Engineer: The target is integration host factor from Actinomycetes, possibly a single domain: MTATEKKQQAARDKLTELGAAYNAAEEQLDAARTALNEGIVEVLKARTLGPSEVTRLVPYERQHVGRISKAAGIPPLRERTVVSAKKAAGGESSS

The starting minibinder is: SVEDQPPIDKMTREELEAYAERLGEEMDRTLERMKTDMREGMAIVKKLQEAGMSKETIALVANATMAKYNVLAEIYGVLASMRQDVMEALS

This is the structural model for those sequences.
Amino acid sequence: MTATEKKQQAARDKLTELGAAYNAAEEQLDAARTALNEGIVEVLKARTLGPSEVTRLVPYERQHVGRISKAAGIPPLRERTVVSAKKAAGGESSS
Amino acid sequence: SVEDQPPIDKMTREELEAYAERLGEEMDRTLERMKTDMREGMAIVKKLQEAGMSKETIALVANATMAKYNVLAEIYGVLASMRQDVMEALS
Repeated sequence: MTATEKKQQAARDKLTELGAAYNAAEEQLDAARTALNEGIVEVLKARTLGPSEVTRLVPYERQHVGRISKAAGIPPLRERTVVSAKKAAGGESSS
Repeated sequence: SVEDQPPIDKMTREELEAYAERLGEEMDRTLERMKTDMREGMAIVKKLQEAGMSKETIALVANATMAKYNVLAEIYGVLASMRQDVMEALS
């Protein structure tokens, strides 16, 4: 094997090693993500915080927080009805 | 892929040019990943701090974020060295 071939193979071997190290670091983040999701479920179940405030406090979009809540079986905080919407609109000058 | 390439001292000019282009593309992707991973990881750390999460949990995210960044920087350096060898073969 030529000196050039040896150098190229060493570079390929190093890239393979570094790829495995990157994947290991990703696994550490997945563990942290799991812990964060458990914390989100806890505060939503206890009604300590609503989904909108959780979204402002965590590195997730609102839709993602909603999926976490739904997967954990947490009922929606409230539902609107036609009566409720009509009362809100009629109770204020522009609303 | 880089694994299926002949040695660069056996490549045609056209093969060397194509290989240098692929290595450059991989370097660009690596650099972009370094930027996005760091931005994302630091944003997570900030949010965990604001939420009052444990120092242990925050450190796990911060350390993993730094580990990814350092590994990507090493990958970038290896790719750059490989590309430089190709460019020298072209000169």

Analyst: Every structure and binding outcome here comes from computation rather than experiment.

Engineer: Binder L72, in helix 2, rests against target Y22. Is L72->F a predicted gain, loss or neutral change?

Analyst: A large loss, with no reliable pose. The space beside Y22 may be too tight for an aromatic ring.

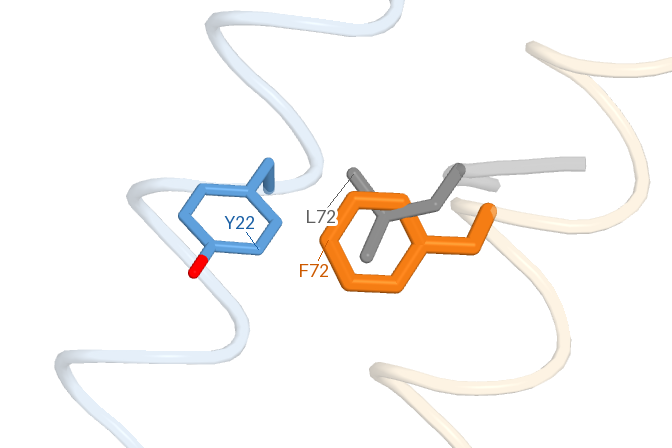
Binder L72->F beside target Y22, with the old side chain gray, the new one orange and target residues blue. These views use one predicted model apiece and draw its polar contacts as dashes; some don't hold up in repeat predictions, and the text doesn't count them.

Engineer: Binder loop residue I8 touches target T4 and Q8, with a backbone hydrogen bond to the latter. Binder K68 meets target Y22 and A25 and salt-bridges to E26. Are I8->L and K68->L expected to increase affinity?

Analyst: No, a decrease is expected. Both leucines keep the packing, but the hydrogen bond and salt bridge disappear. Either loss could matter.

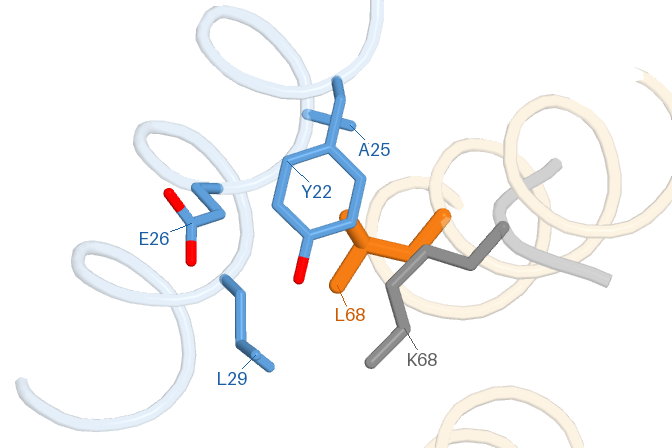
Binder K68->L with target Y22, A25, E26 and L29.

Engineer: Binder V71, a turn from K68, contacts target L18, A21 and Y22. Do K68->W and V71->W weaken or strengthen the modelled association?

Analyst: They weaken it greatly, leaving the pose uncertain. Two tryptophans probably crowd the target helix.

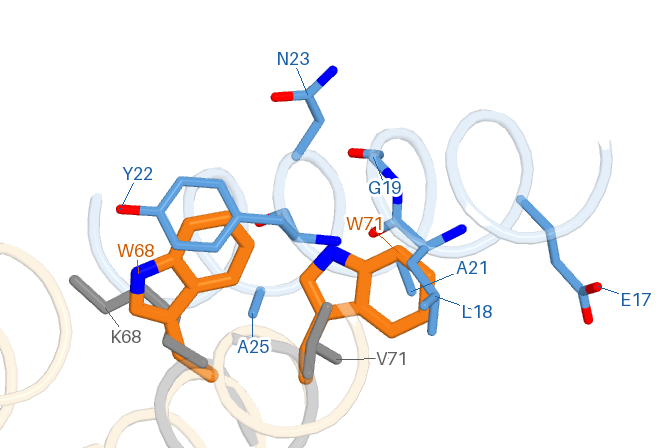
Binder K68->W and V71->W, overlaid on the parent's pose near target L18, A21, Y22 and A25.

Engineer: If I8->Q, beside target T4 and Q8, were the only difference from the parent, would predicted binding remain the same?

Analyst: No, it would decrease. The backbone hydrogen bond survives but the packing goes, suggesting that side-chain contact matters here.

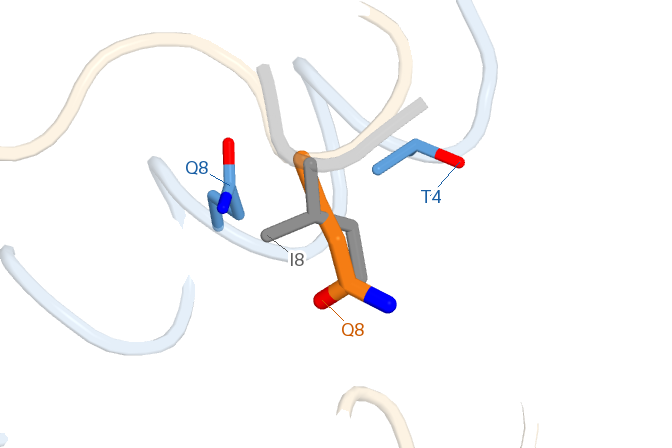
Binder I8->Q with target T4 and Q8.

Engineer: Binder I44, in helix 1, touches target P59. Does I44->L make a weaker predicted binder?

Analyst: Stronger, in fact, and this mutant becomes the parent. Leucine also touches P59, so the contacts don't explain the gain. Branching farther from the backbone may suit the helix better.

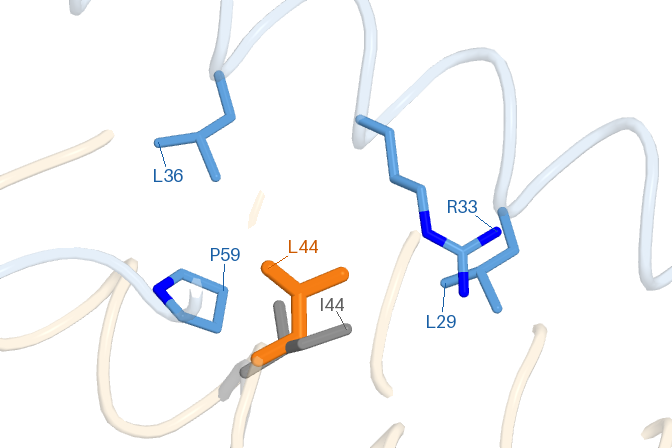
Binder I44->L with target L29, R33, L36 and P59.

Engineer: Binder I75, in helix 2, lies against target L15 and L18. In what direction, if any, would I75->L move computed binding?

Analyst: Sharply downward. There is no dependable pose to show why. The same conservative swap can evidently fare very differently at two sites.

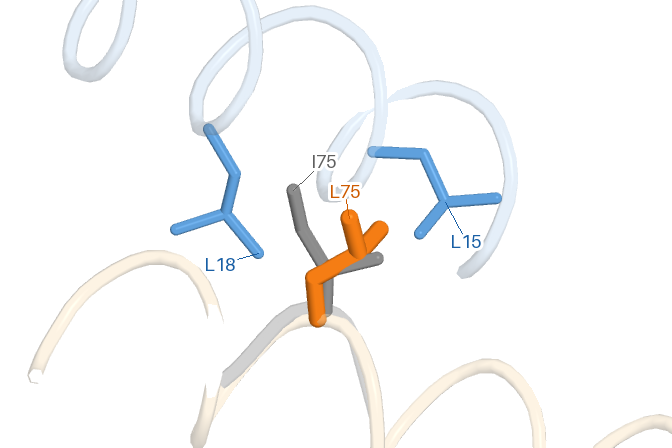
Binder I75->L with target L15 and L18.

Engineer: Binder loop residue P7 touches target E5, and A64 in helix 2 meets target Q28 and L29. Is P7->H with A64->W a gain, a loss or neutral?

Analyst: Neutral in the prediction, so the parent stays. Histidine keeps target E5 and tryptophan adds target A25. Binder D9 and Y19 gain hydrogen bonds while I8 loses its own, so the effects may cancel.

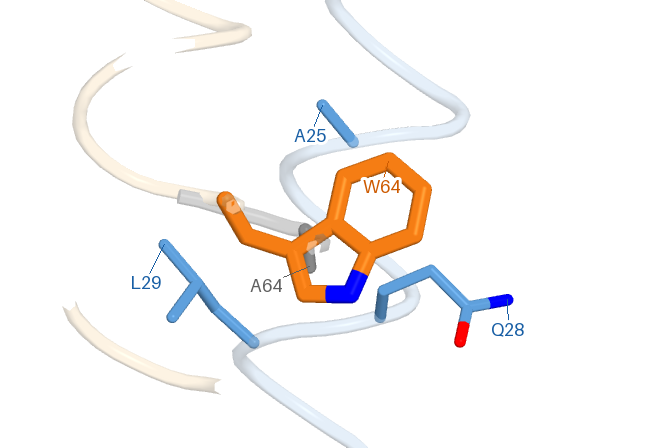
Binder A64->W with target A25, Q28 and L29.

Engineer: Binder loop residue Q5 grazes target R12, and binder L44 touches target P59. Are Q5->M and L44->I expected to raise affinity?

Analyst: No, a decrease is expected. Neither new residue holds a steady contact, and binder R33 leaves target Y22. Undoing the favorable leucine is the likely cause, though methionine may contribute.

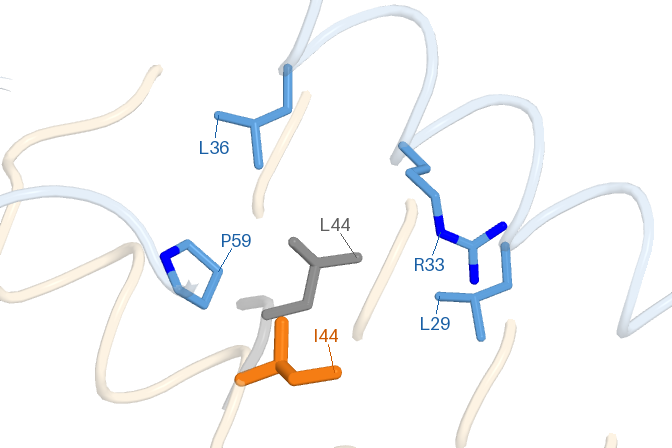
Binder L44->I with target L29, R33, L36 and P59.

Engineer: Binder loop residue E3 brushes target R12 and T16, while A51 in helix 1 has no stable contact. Do E3->L and A51->M weaken or strengthen the predicted association?

Analyst: They strengthen it, and both carry forward. Leucine packs against target R12 and L15, methionine reaches target G39 and I40, and binder P6 gains a backbone hydrogen bond to target Q8. Added nonpolar contact probably helps, but neither mutation can be credited alone.

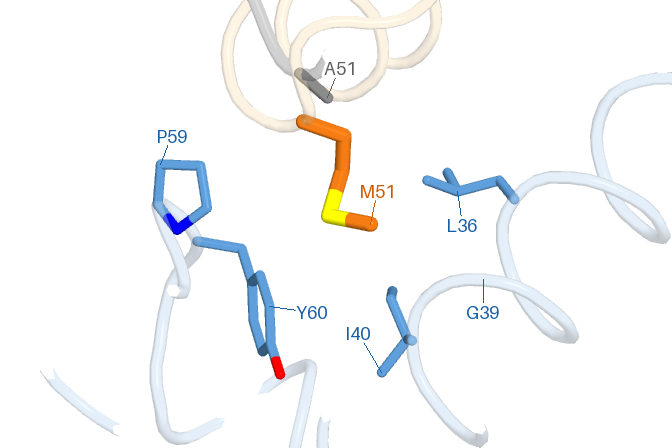
Binder A51->M with target L36, G39, I40, P59 and Y60.

Engineer: Binder I8 sits on target T4 and Q8, and binder L72 on target Y22. With only I8->S and L72->Y, would modelled binding remain the same?

Analyst: No, it would fall steeply, with no trustworthy pose. Tyrosine may crowd the site as phenylalanine seems to, and serine offers little packing surface.

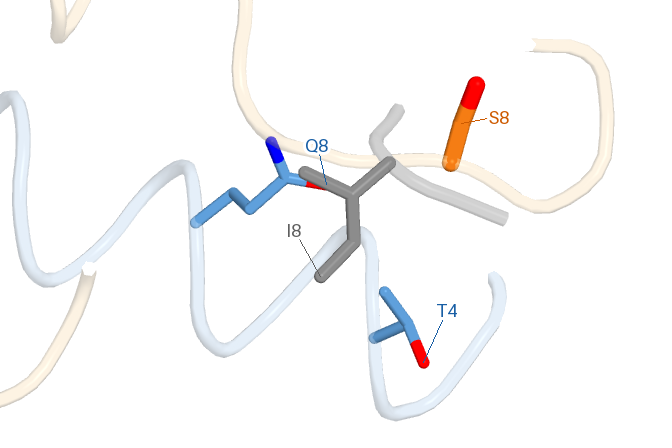
Binder I8->S, overlaid on the parent's pose near target T4 and Q8.

Engineer: Binder E50 in helix 1 has no steady partner, and M82 in helix 2 covers target A11 and L15. Do E50->R and M82->E make a weaker binder?

Analyst: Just an equivalent one, by prediction, so neither is kept. Arginine skims target P59, and glutamate only grazes target Q8. New contacts, including a salt bridge from binder E74 to target K14, may offset the lost methionine packing.

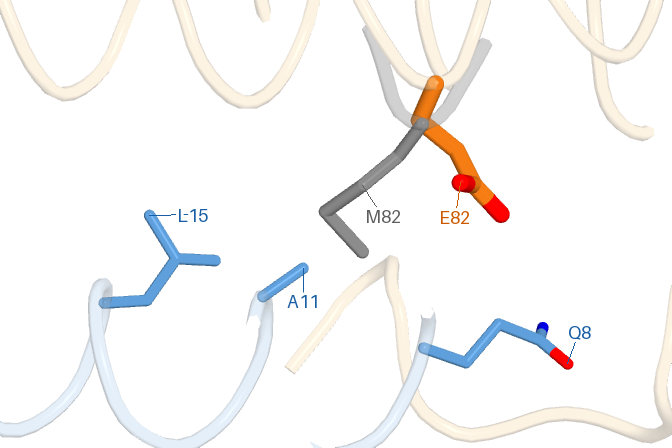
Binder M82->E with target Q8, A11 and L15.

Engineer: Binder K47 in helix 1 leans on target L36, and binder I75 on target L15 and L18. Which way would K47->G with I75->E move predicted binding?

Analyst: It stays about level, and the parent remains. Glycine makes only faint contacts, while glutamate keeps target L15. Binder A43 and E50 now reach target P59 and L57, and binder E74 pairs with target K14, perhaps compensating. The contacts don't explain why position 75 accepts glutamate in this pair but not leucine alone.

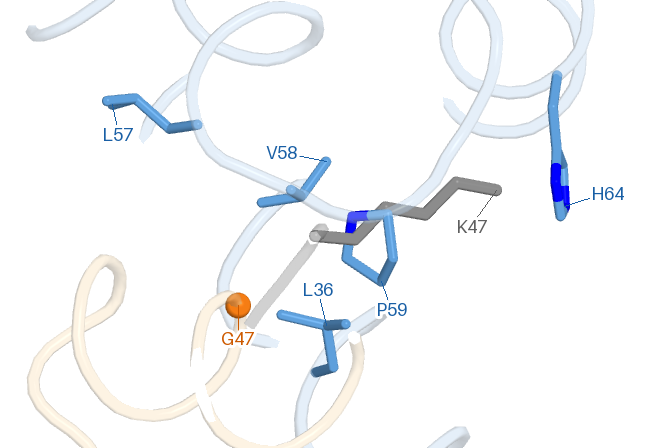
Binder K47->G with target L36, L57, V58 and P59.

Engineer: Binder P6 has its backbone bond to target Q8, and binder M51 touches target G39 and I40. How would you label P6->A with M51->E: gain, loss or neutral?

Analyst: Predicted neutral, so neither carries forward. Alanine hardly reaches Q8, and glutamate lies against target L36 instead, where its carbon stem may replace some packing.

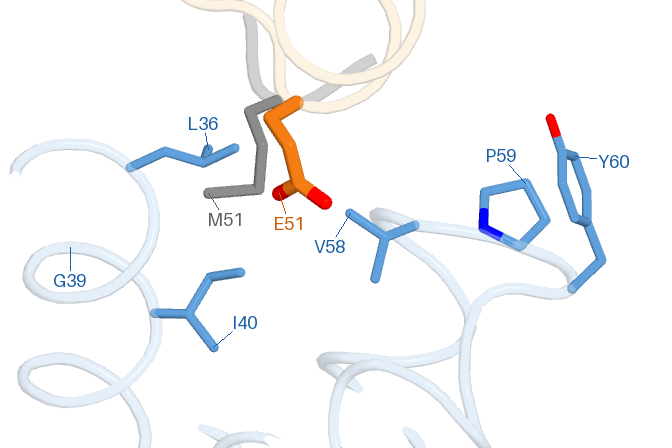
Binder M51->E with target L36, G39 and I40.

Engineer: At that same loop contact with target Q8, is P6->N alone expected to increase affinity?

Analyst: No, little change is expected, and the parent stands. Asparagine keeps the backbone hydrogen bond, which apparently doesn't require proline.

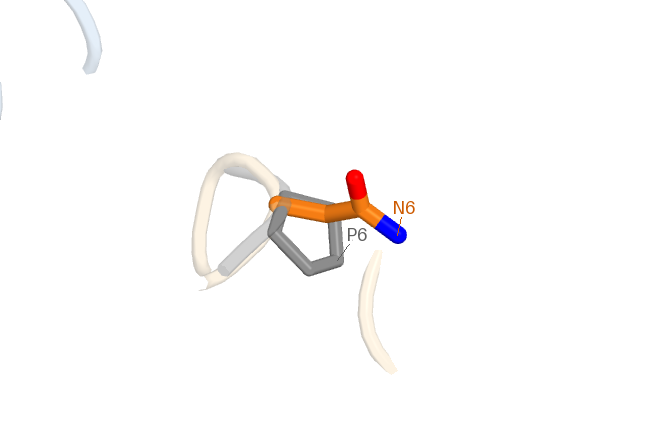
Binder P6->N, with the parent overlaid on the mutant's pose.

Engineer: Binder Q5 lightly touches target R12, and L60 in helix 2 grazes target Q28. Do Q5->W and L60->Q weaken or strengthen the computed association?

Analyst: They do neither and aren't kept. Glutamine stays marginal. Tryptophan gains a backbone hydrogen bond to target R12 as binder P6 loses its own, possibly an even trade.

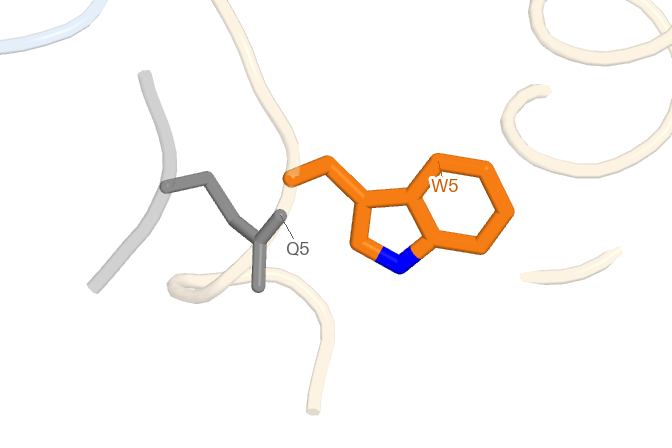
Binder Q5->W, with no target residue near enough to draw.

Engineer: Binder E50 lacks a lasting contact, and binder V71 now touches target L18 and Y22. If E50->A and V71->I were the only differences, would predicted binding remain the same?

Analyst: No, it would increase, making this the parent. Isoleucine adds target A21, alanine brushes target L57, and binder M51 reaches target V43. One extra carbon may fill the space at 71, and alanine favors helices, but their effects aren't separated.

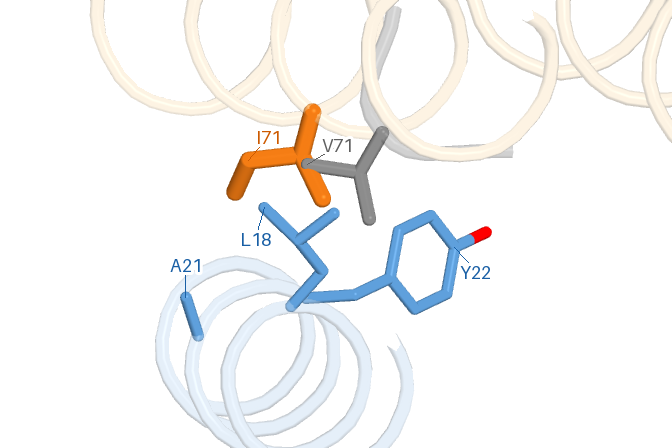
Binder V71->I with target L18, A21 and Y22.

Engineer: Binder I8 still contacts target T4 and Q8, and binder R33 in helix 1 lies on target Y22. Do I8->R and R33->L make a weaker predicted binder?

Analyst: No, about an equivalent one, so the parent holds. Leucine touches target V82 instead. Arginine loses target T4 but retains both the backbone bond and packing with target Q8, perhaps through its long aliphatic stem.

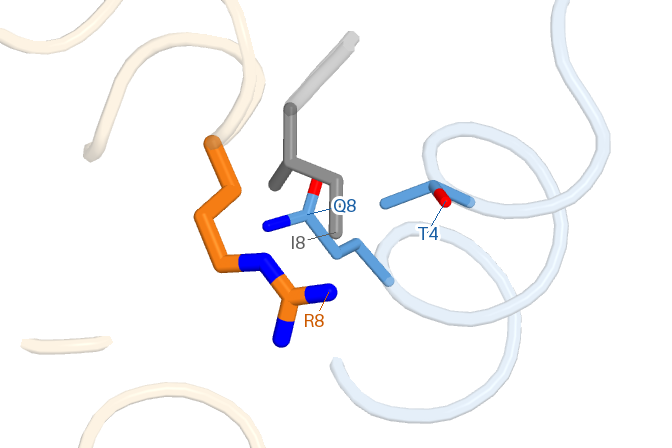
Binder I8->R with target T4 and Q8.

Engineer: Which design ranks highest overall?

Analyst: The one carrying E3->L, I44->L, E50->A, A51->M and V71->I, predicted to bind far better than the start, with a confidently modelled interface: SVLDQPPIDKMTREELEAYAERLGEEMDRTLERMKTDMREGMALVKKLQAMGMSKETIALVANATMAKYNILAEIYGVLASMRQDVMEALS

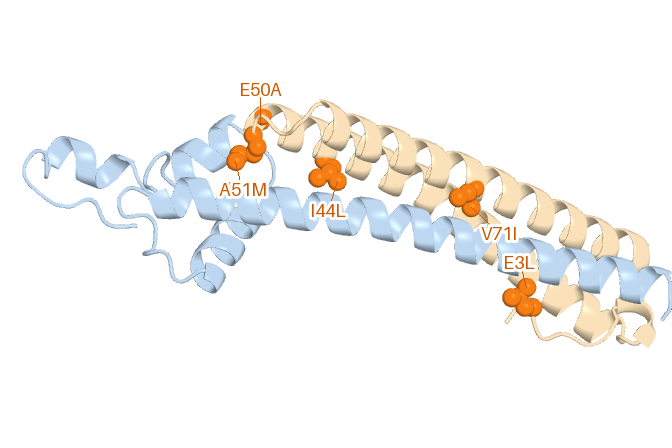
The final complex, with the target pale blue, the binder pale orange and side chains that differ from the start as orange spheres.

Engineer: What does this target want from a binder?

Analyst: The predictions favor a closely fitted, mostly nonpolar face along the target's helix. Binder I71, L72, I75, V78 and M82 cover the stretch from target A11 to Y22. Shape seems to matter most at the first three, where the favored combination is isoleucine, leucine and isoleucine. Lysine at binder 68 adds a salt bridge to target E26, though its contribution is never isolated.

On helix 1, leucine at 44 is the one improvement shown by a single mutation. Methionine at 51 reaches a patch around target L36, I40 and V43 and is favored together with leucine at binder 3, although a mutant with glutamate at 51 ranks similarly. Binder position 8 appears to need a side chain that packs against target Q8 while the backbone hydrogen bond stays intact.

The predictions argue against aromatic rings at binder 72, paired tryptophans at 68 and 71, leucine at 75 and glutamine at 8. They tolerate the changes tried at 6, 47, 60, 64 and 82, but mostly in pairs, where one mutation may mask another.